# Edits to a minibinder against a GrpB family protein

The binder covered a broad surface of its target, a GrpB family protein. At one site, several target helices formed a partly hydrophobic pocket with a polar rim. The covered surface also included strand residues, the target's N-terminal segment and loops that mixed charged and nonpolar side chains.

Target sequence: MPVLVVPYNTQWKKWFNELREPIWAKTCDLVVDIVHVGSTSIEGMSAKPVIDMDIVIDDWARFPQIVERLSTFGYAHMGNLGIKEREAFRPVKEPKYPHNLYVCHKDSVAYMNHILLRKHLQKNPDSFKRYVDLKVRLADKAVDVDEYCRLKTDLILEFLRAEGVPLKELDEIRSENLS

Starting binder, 72 residues: MRKLTEKQKKELIEIFTGKVIQKLPDGTPKILTLEEIKDLPEVTVYDFKGKKRELDADIVRLHIKEHRMQFN

Here is the predicted structure of the unmutated complex.
Amino acid sequence: MPVLVVPYNTQWKKWFNELREPIWAKTCDLVVDIVHVGSTSIEGMSAKPVIDMDIVIDDWARFPQIVERLSTFGYAHMGNLGIKEREAFRPVKEPKYPHNLYVCHKDSVAYMNHILLRKHLQKNPDSFKRYVDLKVRLADKAVDVDEYCRLKTDLILEFLRAEGVPLKELDEIRSENLS
Amino acid sequence: MRKLTEKQKKELIEIFTGKVIQKLPDGTPKILTLEEIKDLPEVTVYDFKGKKRELDADIVRLHIKEHRMQFN
């Protein structure tokens, strides 16, 4: 159970920008953008104090060069970890701020879901409250890992369904998240 | 659902914020699979100075699951 859920920190945008700047400088000729995603990108949302970052690409042919550039900058490629068209990276030295770094294709289900979820939570106060309440309810409780992941996934899928994501894609997301 | 112990809470903070990491025996950083740790009560992790720690395997499994999920 994640117990590390803190009130929204107004510095998280600054953390993102400070992390983004040097990565952008190293990769800007190869990538479309670097985007702040996940709960720390949503104003007012209690979250783990870990910045989620998507490097957005439009051509997988450039991916080997991106891997090499990121490796020279202290990021090791971890694979897609079971999520199609999302490649994970890990800092090999202590970073200035805790963060997760991914490379996603601009048209991938994974990237689109990051963006749709963020937009949904920004524009729907009831969904925002439900997501915060879930995270807070689970913060101090032991939970079976599978139950935790199921509860979080099911709520997020409800939000994505409200945004028009087809049931077939929702089933695929569930399978990938709960495998 | 049961409450996490204070030890488990500290371990959770450490692994989620990247103060400790999983590695292969040769020192290469890697997120181990759930299959690789499925029967272990504890999982070896390392801080950035290379010092070994043993973390509760449920905490490590949660981290693996969260890191794999499409959402945070």
């Amino acid at each position: 159970m994640p117990v590390l859920v803190v009130p929204y920190n107004t510095q998280w945008k600054k953390w993102f920008n400070e992390l983004r700047e040097p990565i952008w400088a190293k990769t800007c000729d190869l990538v479309v953008d670097i985007v702040h995603v996940g709960s720390t990108s949503i104003e007012g949302m209690s979250a783990k104090p870990v910045i989620d970052m998507d490097i957005v690409i439009d051509d997988w042919a450039r991916f080997p060069q991106i891997v090499e550039r990121l490796s020279t900058f202290g990021y090791a490629h971890m694979g897609n970890l079971g999520i199609k068209e999302r490649e994970a990276f890990r800092p090999v030295k202590e970073p200035k701020y805790p963060h997760n770094l991914y490379v996603c294709h601009k048209d991938s289900v994974a990237y689109m879901n990051h963006i749709l979820l963020r937009k949904h939570l920004q524009k729907n106060p009831d969904s925002f409250k439900r997501y915060v309440d879930l995270k807070v309810r689970l913060a101090d409780k032991a939970v079976d890992v599978d139950e935790y992941c199921r509860l979080k996934t099911d709520l997020i899928l409800e939000f994505l369904r409200a945004e028009g994501v087809p049931l077939k894609e929702l089933d695929e997301i569930r399978s990938e998240n709960l495998s | 659902m049961r409450k996490l112990t204070e030890k488990q809470k500290k371990e959770l903070i450490e692994i989620f914020t990247g103060k400790v990491i999983q590695k292969l025996p040769d020192g290469t950083p890697k997120i181990l699979t759930l299959e690789e740790i499925k029967d272990l009560p504890e999982v070896t992790v390392y801080d950035f100075k290379g010092k070994k720690r043993e973390l509760d395997a449920d905490i490590v499994r949660l981290h693996i699951k969260e890191h794999r999920m499409q959402f945070n």

Nothing here was measured: the structures were predicted, and every statement about binding was inferred from them. Each mutant was made from the working design, the best sequence up to that point, and compared with it.

## R to I at position 2, K to R at position 19, F to K at position 48, F to Q at position 71

Binder R2 made a backbone hydrogen bond with target A142, and binder K19 a salt bridge with target E94. Binder F48 lay along target V92 to P95, while F71 occupied the target's pocket of N113, L117, I156, L160 and I173.

This mutant was predicted to diminish binding greatly and was dropped. All four new residues only grazed the target. Exchanging two aromatic rings for polar side chains probably cost nonpolar burial, though no edit could be singled out.

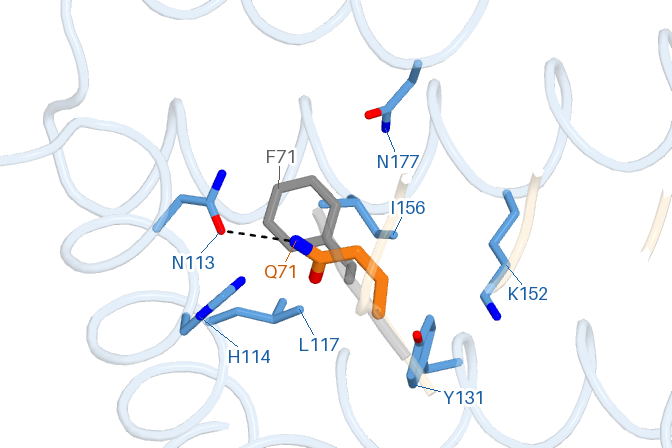
F to Q at position 71 near target N113, H114, L117 and I156, with the old side chain gray, the new one orange and target residues blue. These views use one predicted model apiece and draw its polar contacts as dashes; some don't hold up in repeat predictions, and the text doesn't count them.

## K to R at position 3, I to V at position 31, F to P at position 48, N to S at position 72

Binder K3 skimmed target D140 to A142, I31 rested on target M78 and L81, and F48 covered target V92 to P95. The binder's terminal N72 hydrogen-bonded to target S39 and D52.

Together the edits were predicted to diminish binding sharply, and none was kept. Binder R3 and V31 held no stable contact, P48 retained only target V92, and S72 only target D52. Smaller side chains likely left several patches uncovered at once.

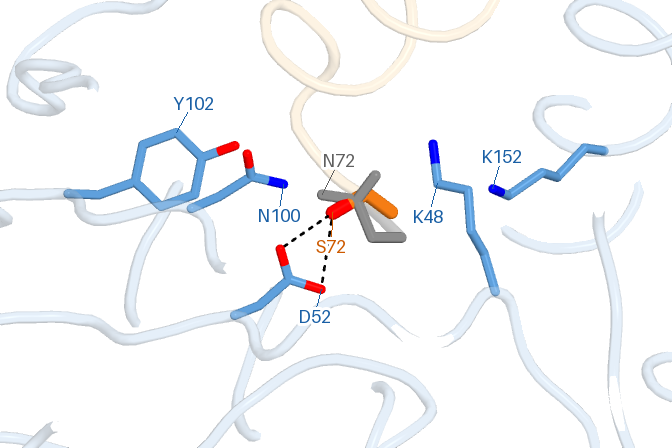
N to S at position 72, with target K48, D52, N100, Y102 and K152.

## L to V at position 34

L34, in a binder loop, only brushed target S179. Valine was predicted to diminish binding, so leucine stayed. V34 made no lasting contact, and the backbone bond between binder R2 and target A142 disappeared. The local contacts explained little, although a beta-branched residue may have altered the loop's shape.

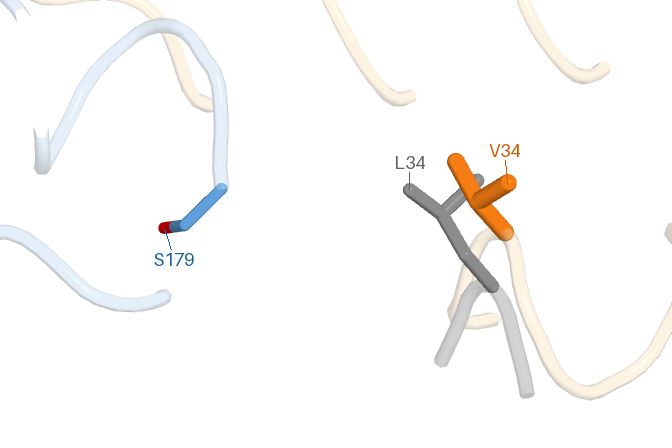
L to V at position 34, with target S179.

## L to E at position 4

L4, in the binder's opening loop, lay against target K141 and A142. The edit was predicted to diminish binding and was discarded. Glutamate found no steady partner, and binder R2 lost its backbone bond to target A142. A carboxylate probably suited this patch poorly, since it offered aliphatic surface beside the target's acidic D140.

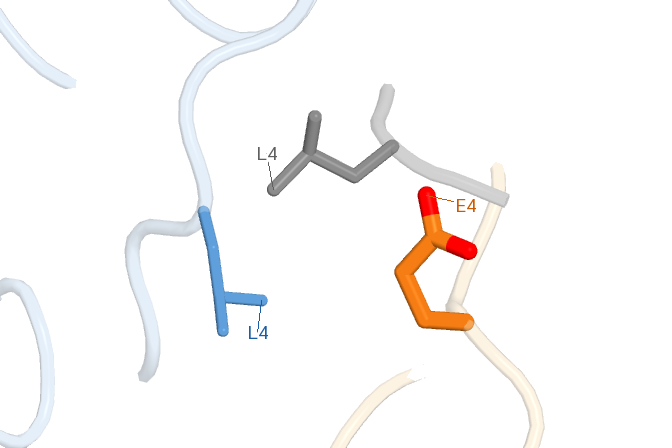
L to E at binder position 4, with the target's own L4 and the old binder laid onto the new pose.

## K to E at position 9, L to M at position 62, R to I at position 68, Q to A at position 70

Binder K9, in the first helix, touched target V3, and L62, in the second, met target V145 and Y148. Binder R68 hydrogen-bonded to target L81 and S179, and Q70 to target N113, H114, E176 and N177.

The combination was predicted to diminish binding severely and was rejected. It could not be placed reliably on the target, so its contacts were unknown. One plausible cost was that isoleucine and alanine cannot form side-chain hydrogen bonds.

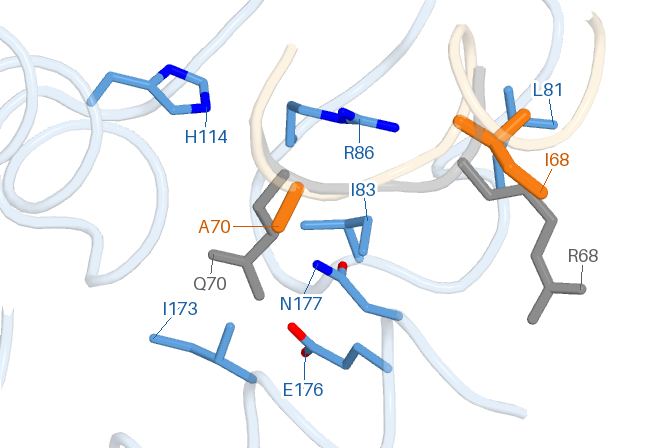
Q to A at position 70 and R to I at position 68, with target L81, I83, H114, E176 and N177.

## I to H at position 21

The binder's loop residue I21 leaned on target R90. Histidine was predicted to boost binding, and it entered the working design. H21 met the same arginine, while binder K65 lost its salt bridge to target D146 and R68 its packing against target L81. These contacts did not explain the gain. Possibly a compact, polar ring suited the flat guanidinium group better than a branched hydrocarbon did.

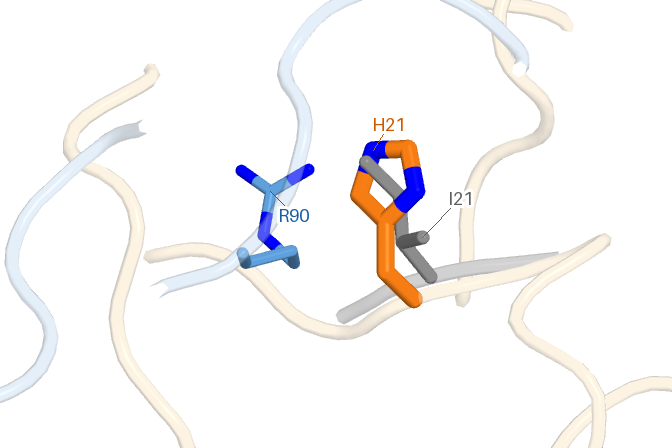
I to H at position 21, with target R90.

## K to L at position 19, H to L at position 21, E to D at position 36, L to Q at position 62

Binder K19 paired with target E94, H21 sat against target R90, and L62 against target Y148. Binder E36 had no regular partner.

This set was predicted to diminish binding greatly, leaving the working design unchanged. Neither new leucine engaged the target, nor did binder D36. The pose shifted, with Q62 meeting target M1 and V145. Leucine could not form the salt bridge and probably offered little to this charged patch.

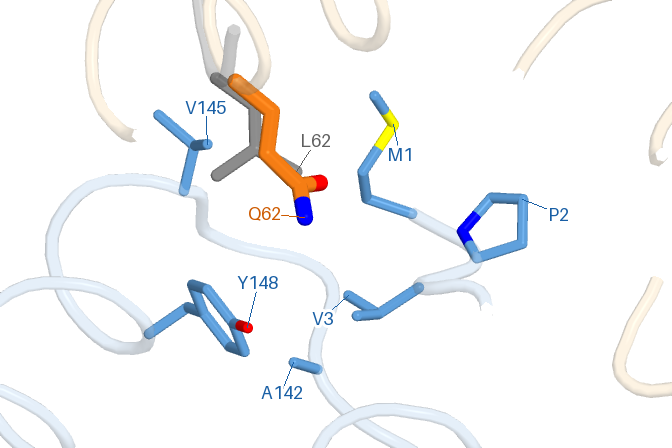
L to Q at position 62, with target M1, V145 and Y148.

## L to I at position 4, K to M at position 9, F to L at position 16, R to Y at position 61

Binder L4 had packing and a backbone bond with target D140. Binder K9 touched target V3, F16 lay on target L4 and K48, and R61 grazed target V145.

These edits were predicted to diminish binding and were not kept. In a shifted pose, binder I4 reached target L4, and Y61 met target V145 and hydrogen-bonded to D146. Binder M9 and L16 had no stable contacts, so losses along the first helix may have outweighed what tyrosine added.

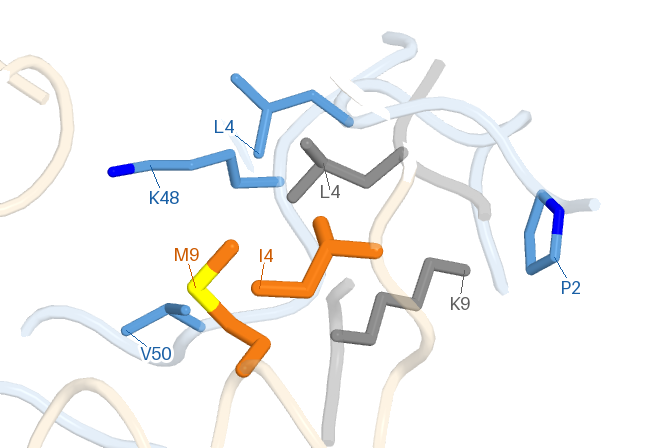
L to I at position 4 and K to M at position 9, with target P2, L4, K48 and V50 and the old binder laid onto the new pose.

## L to Q at position 62

Binder L62 rested against target Y148. Glutamine alone was predicted to leave binding about the same, and leucine was retained. Q62 only skimmed target V145 and Y148, while binder K65 regained its salt bridge with target D146, perhaps in compensation. This tolerance suggested that the earlier mutant containing Q62 had suffered mainly from its other edits.

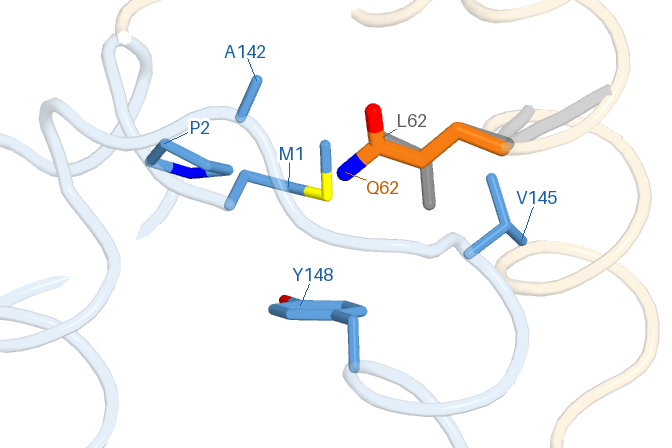
L to Q at position 62, with target A142, V145 and Y148.

## M to E at position 1

The binder's M1 lay against target K141 and E147. Predicted binding was essentially unchanged, and methionine stayed. Glutamate made no persistent contact, which suggested that packing at this end of the chain contributed little.

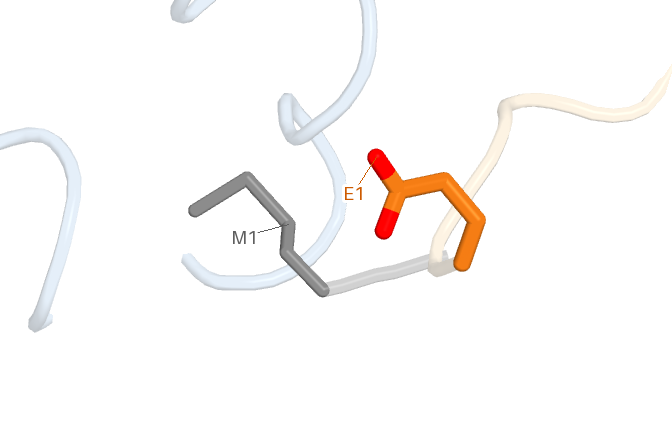
M to E at position 1, with the old binder laid onto the new pose and no target residue close enough to draw.

## K to R at position 9, I to Y at position 13, R to H at position 68, F to M at position 71

Binder K9 and I13 both touched target V3. Binder R68 hydrogen-bonded to the backbone of target S179, and F71 filled the pocket between the target's helices.

The mutant was predicted to boost binding, and all four edits joined the working design. Binder R9 formed a salt bridge with target D140, and Y13 lay on target P2 and L4. Binder H68 met target G82 and E176, bonding to the latter's backbone. M71 kept target N113, L117 and I156 but not L160 or I173. The added charge pair and broader aromatic surface may have helped while methionine kept the pocket occupied, but the contributions could not be separated.

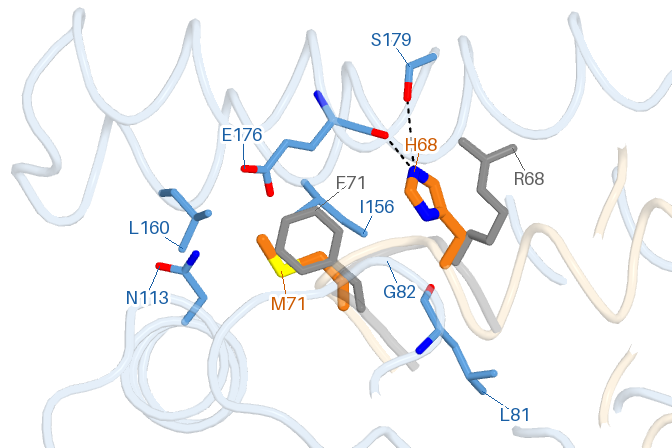
F to M at position 71 and R to H at position 68, with target G82, N113, I156, L160 and E176.

## M to I at position 1, R to S at position 2, L to V at position 4, L to M at position 62

Binder M1 touched target L138, K141, D144 and E147, while binder R2 made only glancing contacts. Binder L4 lay along target D140 to V143, with a backbone bond to D140, and L62 met target A142 and Y148.

Taken together, the edits were predicted to diminish binding steeply and were dropped. Binder I1 moved to target V136, M62 met target V3 and Y148, and binder S2 and V4 held nothing steadily. The shorter valine may have loosened the opening loop, in line with the earlier cost of replacing that leucine alone.

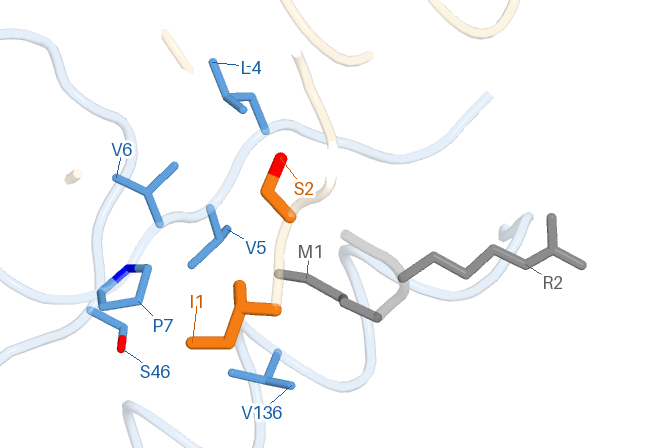
M to I at position 1 and R to S at position 2, with target L4 to P7, S46 and V136 and the old binder laid onto the new pose.

## K to I at position 19, F to Y at position 48, L to I at position 62, H to R at position 68

Binder K19 paired with target E94, and F48 covered target P91 to P95. Binder L62 touched target A142 and Y148, and H68 touched target G82 and E176.

This mutant, predicted to diminish binding greatly, was set aside. No dependable pose emerged, so contacts offered no explanation. Isoleucine at position 19 removed a charge that may have mattered, and tyrosine's own effect remained unknown.

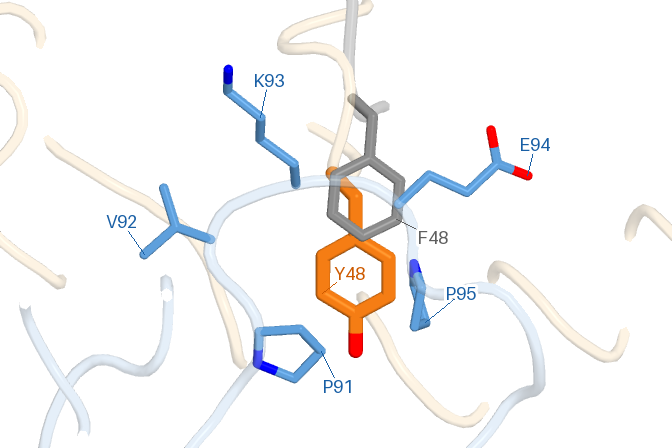
F to Y at position 48, with target P91 to P95.

## K to E at position 19, H to I at position 21, F to K at position 48, M to F at position 71

Binder K19, H21 and F48 together held the target stretch from R90 to P95, while M71 sat against target N113, L117 and I156.

The edits were predicted to diminish binding severely, and the working design stood. The pose was too uncertain to read. Two edits restored starting residues, so suspicion fell more on the lost ring at position 48 and on placing an acid near target E94.

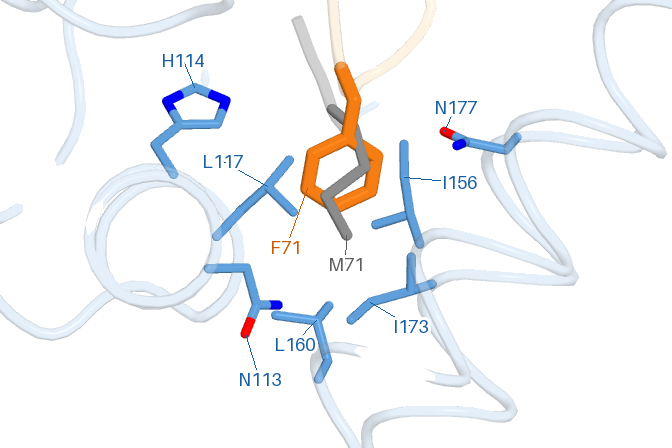
M to F at position 71, with target N113, L117, I156, L160 and I173.

## M to E at position 1, Q to F at position 8, E to Y at position 66, M to Y at position 69

Binder M1 lay on the patch around target K141, and Q8 brushed target V143. Binder E66 hydrogen-bonded to target Y148 and formed a salt bridge with K152, while M69 nestled against target C149, K152 and N177.

Binding was predicted to diminish sharply, so nothing was carried forward. Binder E1 and F8 made little or no contact. Y66 touched target K48 and Y148 without either polar interaction, and Y69 kept only target N177. The bulky tyrosines probably fitted poorly around target K152, which had been met by both an acid and a flexible nonpolar chain.

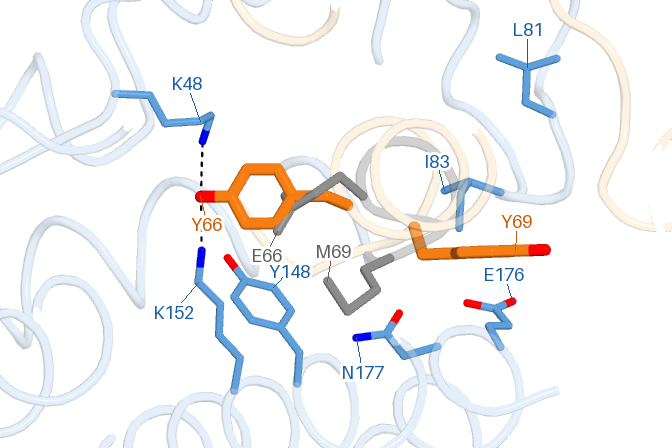
M to Y at position 69 and E to Y at position 66, with target K48, Y148, K152 and N177.

## F to K at position 48

Binder F48 spread across target P91, V92, K93, E94 and P95. This single edit was predicted to diminish binding greatly, and phenylalanine stayed. Lysine reached only target E94, and binder H21 lost target R90. Despite its charges, the target loop apparently favored a broad ring against its prolines, valine and aliphatic stems. This edit could also have accounted for much of the loss in both earlier mutants that carried it.

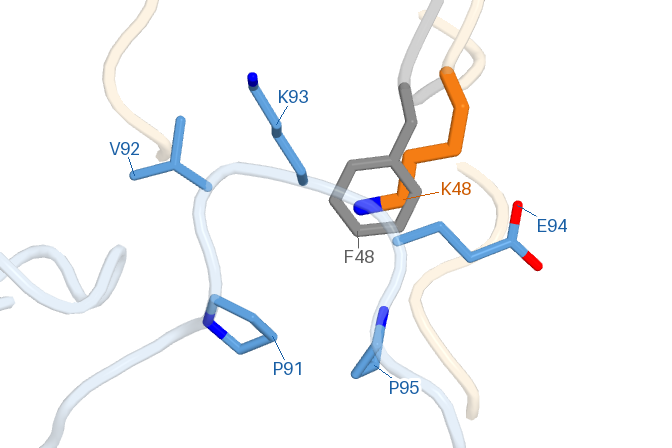
F to K at position 48, with target P91 to P95.

## Q to M at position 8, H to W at position 21, F to H at position 48, N to Y at position 72

Binder Q8 grazed target V143, H21 rested on target R90, F48 covered target P91 to P95, and N72 hydrogen-bonded to target D52.

The combination was predicted to diminish binding by a wide margin and was rejected. The binder took a different pose, with M8 and W21 disengaged and H48 just reaching target A76 and V92. Binder Y72 entered the pocket at target H114, L117 and I156. A large terminal ring may have competed for the site that M71 had occupied.

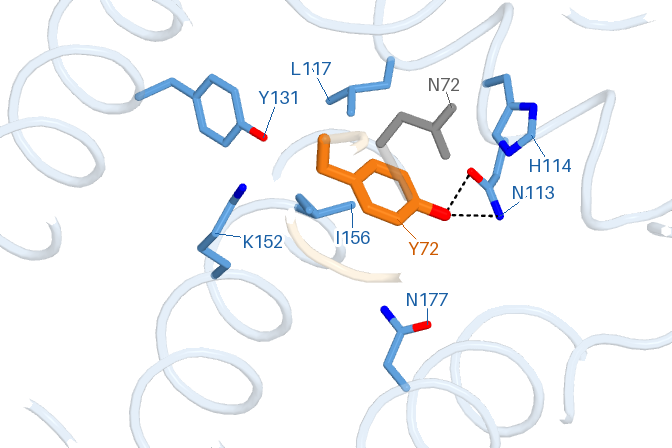
N to Y at position 72, with target H114, L117, Y131, K152 and I156.

## The edits carried forward

The best design carried K to R at position 9, I to Y at position 13, I to H at position 21, R to H at position 68 and F to M at position 71. Together these were predicted to boost binding greatly over the start, and the interface was modelled with confidence.

Final binder: MRKLTEKQRKELYEIFTGKVHQKLPDGTPKILTLEEIKDLPEVTVYDFKGKKRELDADIVRLHIKEHHMQMN

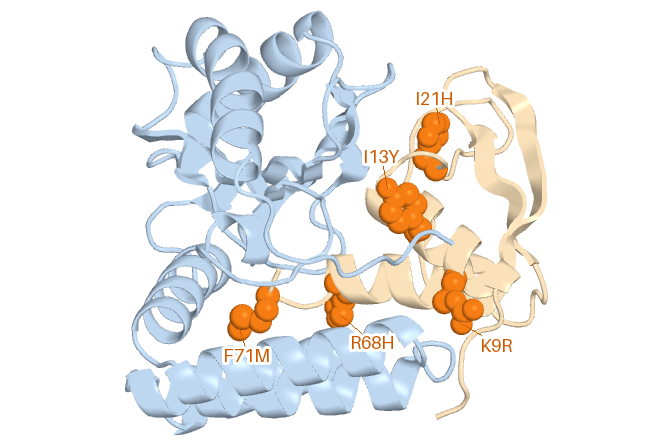
The final complex, with the target pale blue, the binder pale orange and side chains that differed from the start as orange spheres.

## What the predictions favored

The clearest preferences came from single edits. The predictions favored phenylalanine at binder position 48 against target P91 to P95, and histidine over isoleucine at 21 beside target R90. They also favored leucine over glutamate at 4, along target D140 to V143, and, for unclear reasons, leucine over valine at 34.

Combined edits gave less direct support for basic residues at binder positions 9 and 19, facing target D140 and E94, and an acid at 66, facing target K152. The best model also placed tyrosine at 13 on the target's N-terminal segment and isoleucine at 31 on target M78 and L81. Its tail alternated hydrogen-bonding residues at 68, 70 and 72 with nonpolar ones at 69 and 71, and the pocket accommodated either methionine or phenylalanine at 71.

Glutamate at binder position 1 and glutamine at 62 were each tolerated when tried alone. The predictions argued most directly against lysine at 48. More tentatively, they disfavored removing the charge pairs, putting a polar residue in the pocket at 71, or introducing bulky rings at 66, 69 and 72.